Minibinder against FlgN: working through mutations on a 63-residue helical design

The target is the bacterial FlgN protein.

Target sequence: MLPVTANRKNGKLDNLAEEILRERAVVLSRAGFAVSDILDSTTRLEKEIEKKLHLLKTLNGTDIDKLSQGENAICAEINVLIEKFNAACEKAQLKYYYLIVTREAMGLYKHEYVQEIYQIPQKKKKVQL

Starting design, 63 residues: EEEEEEEEEEEEEKEELKKELRKISIILFNFLDLAELAGLEELAEELEEMMQEVRDFVEKYLN

Folding the sequences together gives this model.
Amino acid sequence: MLPVTANRKNGKLDNLAEEILRERAVVLSRAGFAVSDILDSTTRLEKEIEKKLHLLKTLNGTDIDKLSQGENAICAEINVLIEKFNAACEKAQLKYYYLIVTREAMGLYKHEYVQEIYQIPQKKKKVQL
Amino acid sequence: EEEEEEEEEEEEEKEELKKELRKISIILFNFLDLAELAGLEELAEELEEMMQEVRDFVEKYLN
Repeated sequence: MLPVTANRKNGKLDNLAEEILRERAVVLSRAGFAVSDILDSTTRLEKEIEKKLHLLKTLNGTDIDKLSQGENAICAEINVLIEKFNAACEKAQLKYYYLIVTREAMGLYKHEYVQEIYQIPQKKKKVQL
Repeated sequence: EEEEEEEEEEEEEKEELKKELRKISIILFNFLDLAELAGLEELAEELEEMMQEVRDFVEKYLN
């Protein structure tokens, strides 16, 4: 391929290079949005879990014997939310791995900043009375 | 009563705006990464400046 002069700004190669850059940025952004959306769901689930834990603490302070079945129901609800939270953490890890593979396919091998942006929380243990 | 409801709406608006700005930051970061890989130094500098402006806005007005 012959070299091109300094005035090749609007050539077919410039437009193609720009389109490839844009298409790669779109692919990476979609992959990143997938991780970010799952992390947002983990945050929402975490807030829900904390609200129900607070409710459980309040019920224990009022009448433990009368509310034992109610406390078990709340614990069951919390544990369903923990299951969902842990599943979301696993899904986030898989989507993050896909993001890393996609980045490496494009020649991007330094992932320190990506690791800082996408911090996946630790899984939670179920609640027992 | 009415003041408490307005505060809650303001916090929801801030959180929504933070989410949208995070998406913009993701896009800018991906362009920066690709620009650096391609050796497009002037573009990379511009993208770094845009990312800093987003961070400054979030810190000053939303945090």

Every structure and every ranking here is a computed prediction, and only experiments could confirm any of the binding effects.

The first variant is I27T, in helix 1 of the binder, with the starting design as the baseline (the best design so far). It ranks far worse, and the baseline stays. I27 packs against the target's F33. With threonine there, the model no longer settles on a reliable placement for the binder. Threonine is smaller and more polar than isoleucine, so it probably makes a poorer partner for an aromatic ring.

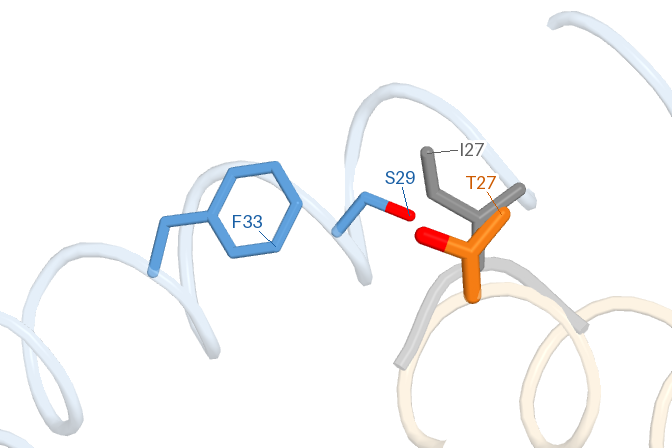
Close-up of I27T, with the old side chain in gray, the new one in orange and the target's S29 and F33 in blue. Here and below, any dashes link polar atoms that lie close in one sampled model; a bond that most other predictions lack is treated as absent in the text.

Next is L34V, also in helix 1. This mutation is predicted to be severely damaging, so the baseline is unchanged. L34 sits among the target's L21, R24, A25 and L28, touching all four. In the variant, the binder's position becomes uncertain and those contacts can't be relied on. Valine is still hydrophobic but smaller than leucine, so the likely problem is lost contact area.

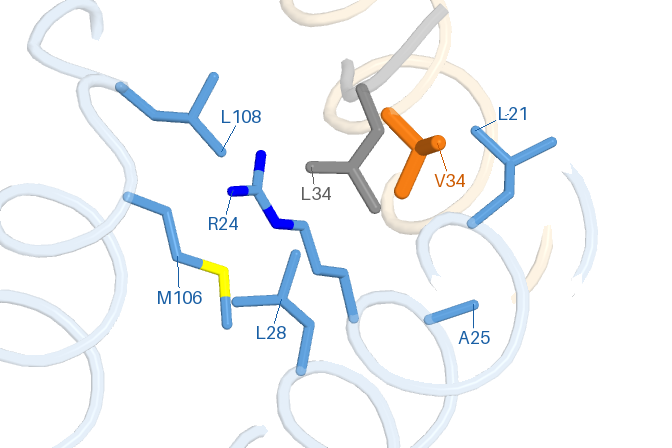
Close-up of L34V, with the target's L21, R24, A25, L28, M106 and L108.

Q52E moves to helix 2. It is predicted to be tolerated, with a ranking about level with the baseline, which is kept. Q52 has no lasting contact with the target, and neither does E52. The mutation adds a negative charge, but with no target residue engaged there, it is reasonable that little changes.

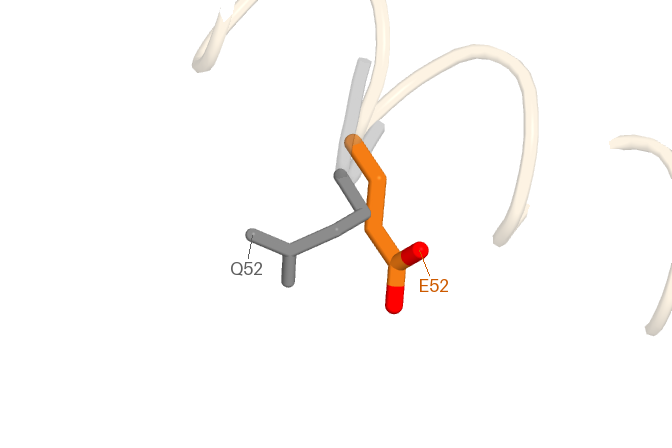
Close-up of Q52E, where no target residue is close enough to be drawn.

D33A returns to helix 1. The variant ranks worse, though it doesn't collapse, and the baseline stands. D33 forms a salt bridge with the target's R103 and also packs against L108. A33 keeps the L108 contact but can't form the salt bridge, because alanine has no charge. Elsewhere, the binder's N30 gains contact with A25, while I26 loses Y118. The missing charge pair is the simplest explanation for the poorer ranking.

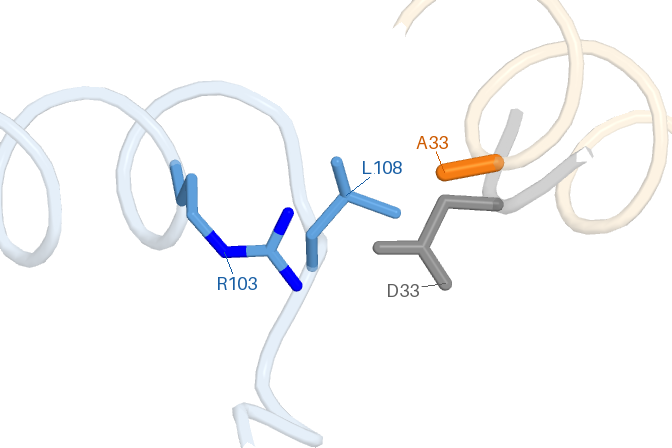
Close-up of D33A, with the target's R103 and L108.

K19H sits earlier in helix 1. This is a far poorer predicted binder, and the baseline carries on. K19 makes only marginal contact with the target's D40, yet with histidine the model finds no dependable arrangement of the two proteins. Such a slight starting contact doesn't explain so large a loss, so I'd leave the cause open.

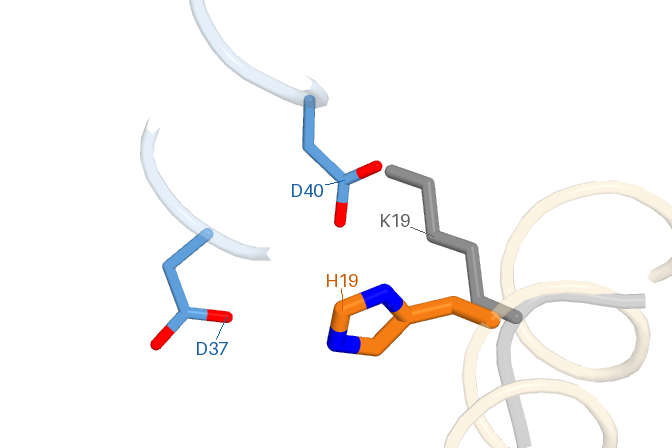
Close-up of K19H, with the target's D37 and D40.

D33Y tries an aromatic residue where D33 pairs with R103 and touches L108. The modelled interface deteriorates badly, and the baseline is retained. The binder's placement is no longer predicted with any certainty. Tyrosine lacks aspartate's negative charge and is much bulkier, so it probably loses the partnership with R103 and may also crowd the site.

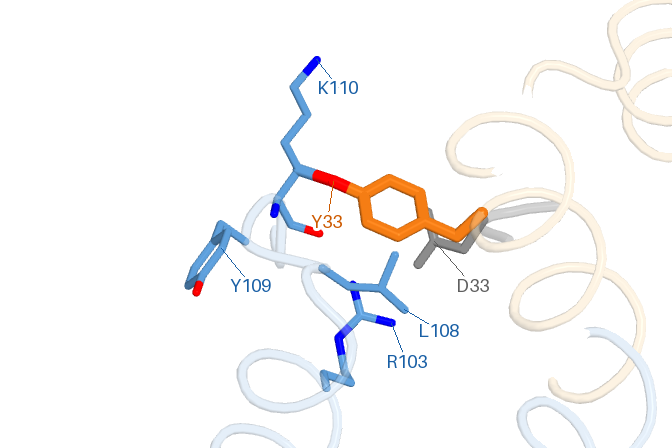
Close-up of D33Y, with the target's R103, L108, Y109 and K110.

L34D puts a charged residue where L34 packs against L21, R24, A25 and L28. The mutation is predicted to impair binding severely, and the baseline remains. Again, no trustworthy docked position emerges. Aspartate is smaller than leucine and carries a charge, which is a poor match for the hydrophobic L21, A25 and L28. Having R24 nearby evidently doesn't make up for that in the prediction.

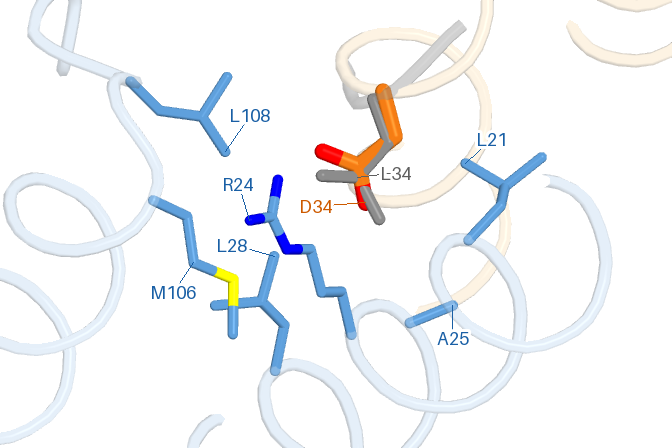
Close-up of L34D, laid onto the baseline's pose, with the target's L21, R24, A25, L28, M106 and L108.

I26Y changes a helix 1 residue that packs against the target's F33 and Y118. The variant ranks far worse and isn't carried forward. The model can't place this binder consistently. Tyrosine can pack against aromatic residues in general, but it is much larger than isoleucine and adds a polar hydroxyl, so poor fit is a plausible cause.

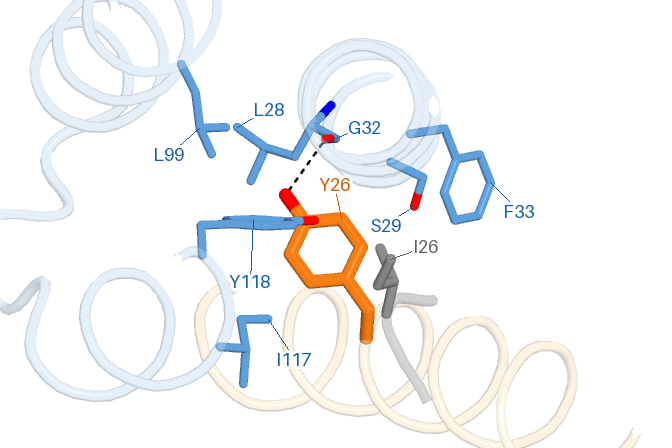
Close-up of I26Y, with the target's L28, S29, G32, F33, L99, I117 and Y118.

I26V makes a much smaller change at the same position. Even so, it is predicted to be highly damaging, and the baseline holds. The contacts of I26 with F33 and Y118 give way to an unreliable pose. Valine has the same hydrophobic character as isoleucine but is slightly smaller. Together with the tyrosine result, this suggests that the site is sensitive to size in both directions.

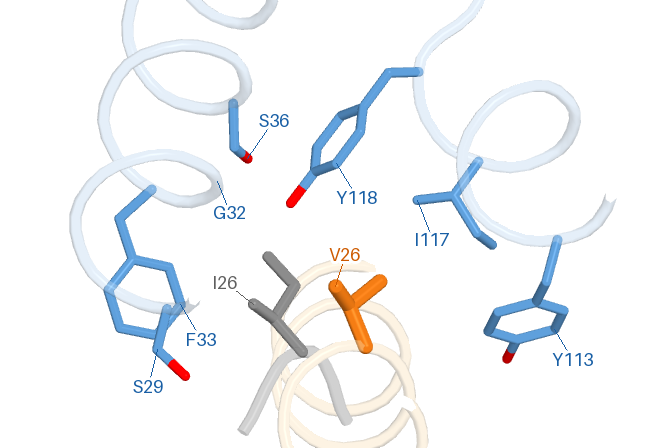
Close-up of I26V, with the target's S29, G32, F33, S36, Y113, I117 and Y118.

L34V/R55K pairs the earlier helix 1 mutation with one in helix 2. The double variant is a far poorer predicted binder, so the baseline doesn't move. L34 starts out packed against L21, R24, A25 and L28, while R55 has no lasting target contact in this baseline. The binder's placement becomes unreliable, just as it does with L34V alone. The smaller valine may again be the cause. R55K doesn't rescue it, and its own effect can't be read from this pair.

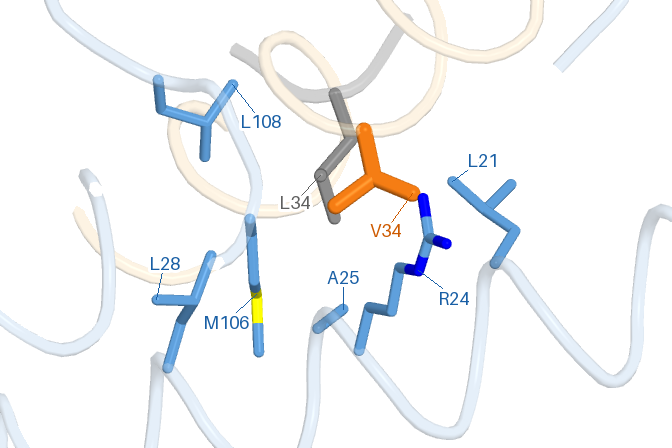
Close-up of L34V in the L34V/R55K variant, with the target's L21, R24, A25, L28, M106 and L108.

F29L/L34V combines two helix 1 mutations. It ranks about the same as the baseline, which is kept. F29 packs against the target's Y113 and V114, whereas L29 touches V114 and I117. V34 keeps L21 and A25 but loses R24 and L28. The binder also shifts: K19 gains D40, and S25 and I26 gain I117, while K23 and I27 lose F33 and N30 loses L28. Since L34V alone does so badly, F29L seems to offset it here, perhaps because the smaller leucine lets the helix settle differently.

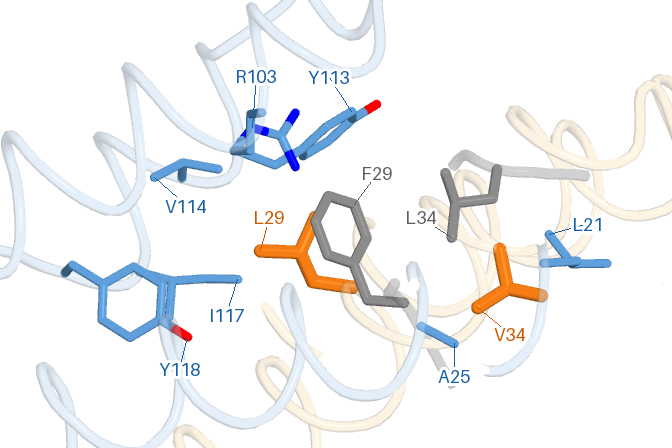
Close-up of F29L/L34V, with the target's L21, A25, R103, Y113, V114, I117 and Y118.

I26R places a long, charged side chain where I26 packs against F33 and Y118. The modelled interface deteriorates sharply, and the baseline stays in place. No stable arrangement is predicted. Arginine's positive charge is probably a poor substitute for a compact hydrophobic group beside these aromatic residues.

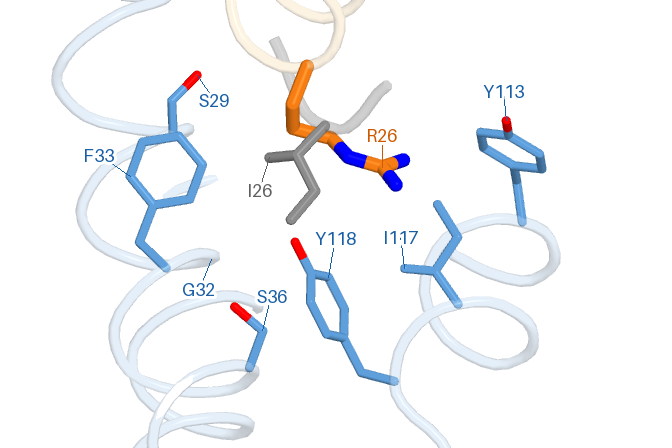
Close-up of I26R, with the target's S29, G32, F33, S36, Y113, I117 and Y118.

R22Y/D33W changes two charged helix 1 residues at once. The pair is predicted to be very damaging, and the baseline survives. R22 hydrogen-bonds to the target's S36 and forms a salt bridge with D40, while D33 pairs with R103 and packs against L108. Neither replacement carries a charge, so both salt bridges are probably lost, and the model no longer gives a dependable pose. The two mutations can't be separated here.

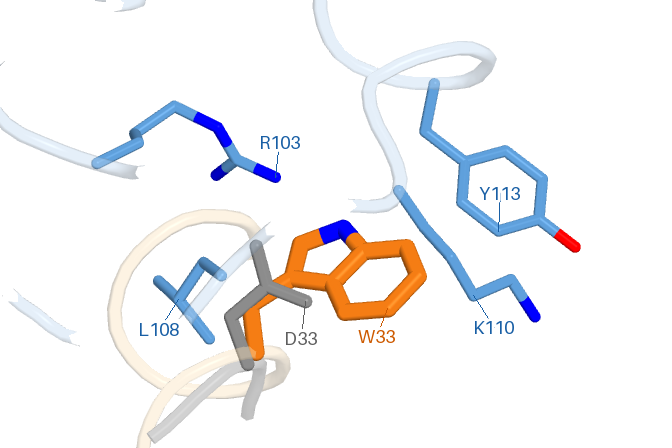
Close-up of D33W in the R22Y/D33W variant, with the target's R103, L108, K110 and Y113.

F31W exchanges one aromatic residue for a larger one in helix 1. It is a poorer predicted binder, by a plain rather than a drastic margin, and the baseline is kept. F31 packs against the target's L21, R22 and A25, and W31 touches the same three residues. The contact list therefore doesn't explain the drop. Tryptophan's extra bulk may fit less comfortably, but that is only a guess.

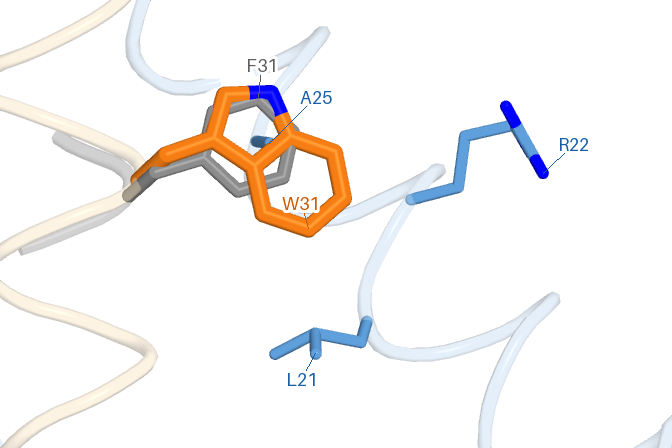
Close-up of F31W, with the target's L21, R22 and A25.

K19S/F29L changes two helix 1 positions together. The modelled interface improves, and this variant becomes the new baseline. S19 hydrogen-bonds to D40, where K19 made only marginal contact. L29 keeps Y113 and V114 and adds I117. As the pose shifts, the binder's E8 forms a salt bridge with K51, E15 packs against T43, and the R22 side chain hydrogen-bonds to the backbone of S36. In exchange, F31 loses R22 and L34 loses L28. The added polar and hydrophobic contacts plausibly help, but nothing shows how much either mutation contributes.

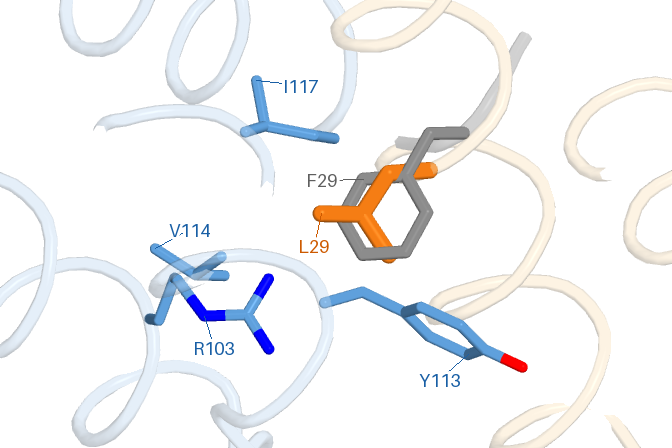
Close-up of F29L in the K19S/F29L variant, with the target's R103, Y113, V114 and I117.

D33E/L37K is built on that new baseline, again in helix 1. It ranks far worse, so K19S/F29L remains the baseline. E33 keeps both the salt bridge with R103 and the packing against L108. L37 packs against L108, but K37 has only faint contact with M106, G107 and L108. A charged lysine is probably a weaker partner for this hydrophobic contact. That makes L37K the more visible change, though the pair doesn't prove it responsible.

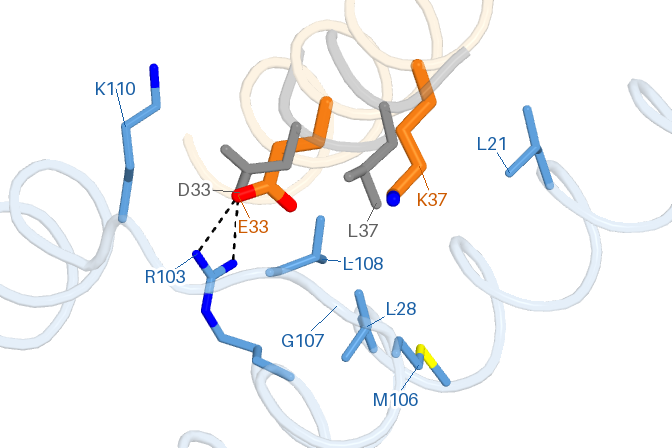
Close-up of D33E/L37K, with the target's L21, L28, R103, M106, G107, L108 and K110.

D33R/R55Y changes one residue in each helix. The variant is predicted to bind far less well, and the baseline is unchanged. D33 pairs with R103 and touches L108, while R55 now packs against the target's E116 and forms a salt bridge with it. R33 would put a positive charge near the positive R103, and Y55 has no charge to offer E116. Either could contribute to the unreliable pose that results, and the two effects remain entangled.

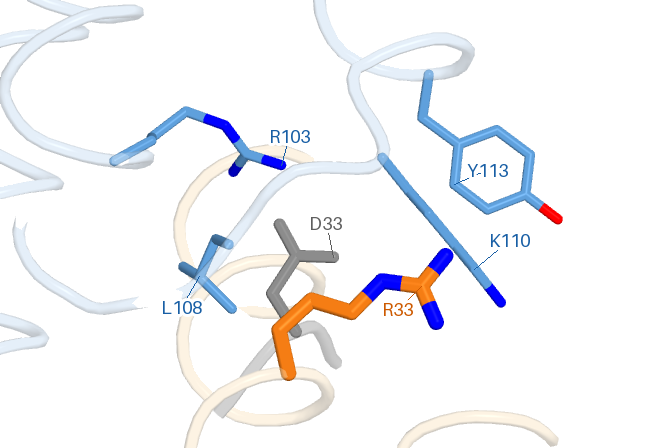
Close-up of D33R in the D33R/R55Y variant, with the target's R103, L108, K110 and Y113.

F31Y revisits the aromatic position in helix 1. The mutation is predicted to be advantageous, and the baseline now carries K19S/F29L/F31Y. In the preceding baseline F31 has no lasting target contact, whereas Y31 packs against A25. Tyrosine keeps the aromatic ring and adds a hydroxyl, which may suit a position at the edge of the contact area. One extra contact is modest evidence, so the reason stays tentative.

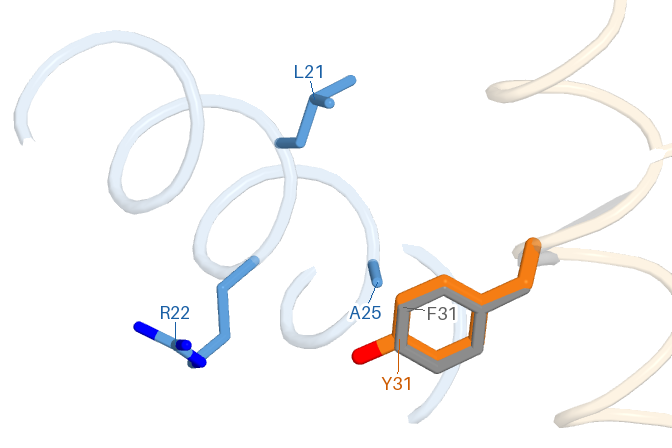
Close-up of F31Y, with the target's L21, R22 and A25.

L29I swaps one hydrophobic residue for another of the same size in helix 1. It ranks about the same, so L29 stays in the baseline. L29 packs against Y113, V114 and I117. I29 keeps Y113 and I117 but loses V114, while L34 gains L108. With size and hydrophobicity so similar, a near-even result makes sense.

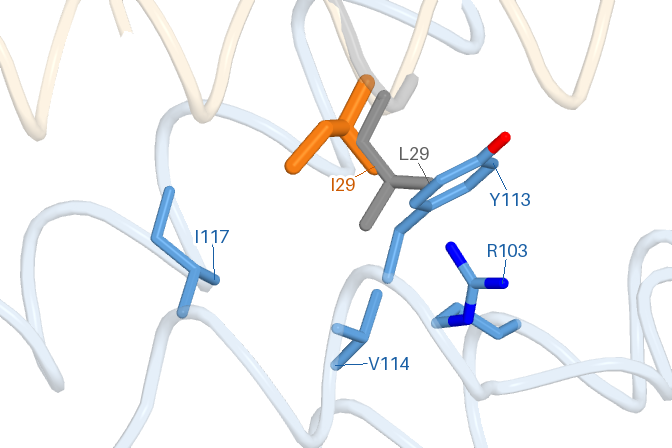
Close-up of L29I, with the target's R103, Y113, V114 and I117.

The best design overall is therefore the starting sequence with K19S/F29L/F31Y. It is predicted to rank far better than the start, with a confidently modelled interface.

Final design: EEEEEEEEEEEEEKEELKSELRKISIILLNYLDLAELAGLEELAEELEEMMQEVRDFVEKYLN

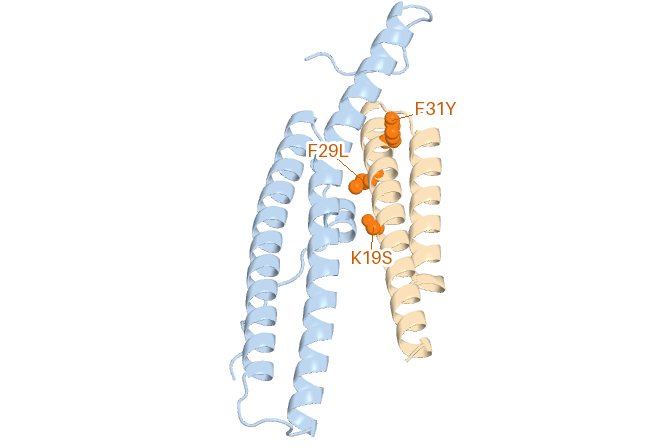
The whole final complex, with the target in pale blue, the binder in pale orange and the side chains that differ from the start as orange spheres.

What does this target want from a binder? In these predictions, helix 1 carries most of the interface, and its core is hydrophobic. I26 meets G32, F33, I117 and Y118 in the final model, and the predictions favor keeping isoleucine: smaller, larger and charged replacements all fare far worse. I27 faces F33 and should stay hydrophobic, judging by the one threonine variant. At position 34, leucine is favored beside R24, A25 and L28. Valine fails alone and with R55K, but reaches parity alongside F29L, so that preference depends on the surrounding sequence.

Position 29 is more forgiving. It needs a hydrophobic side chain for Y113 and I117, and leucine and isoleucine rank about equally in the later baseline. Position 31 favors tyrosine over phenylalanine there, while tryptophan is worse than phenylalanine in the original one. L37 packs against L108 and is best left hydrophobic, although lysine was only tried together with D33E.

Among the charged positions, D33 is the best supported. It pairs with R103, and losing its negative charge is predicted to hurt even when alanine keeps the L108 contact. Glutamate keeps the pairing, but its only test is confounded by L37K. R22 with D40 and R55 with E116 look like sensible charge pairs to preserve, though neither has been tested cleanly. At position 19, avoid histidine; serine is part of a favorable pair, so its own contribution is unknown. Position 52 appears free to vary between glutamine and glutamate.

In short, the predictions favor closely fitted hydrophobic residues in the middle of helix 1, a negative charge facing R103, and positive charges facing D40 and E116. They disfavor polar or charged replacements at positions 26, 27 and 34, and a bulky or positive residue at 33.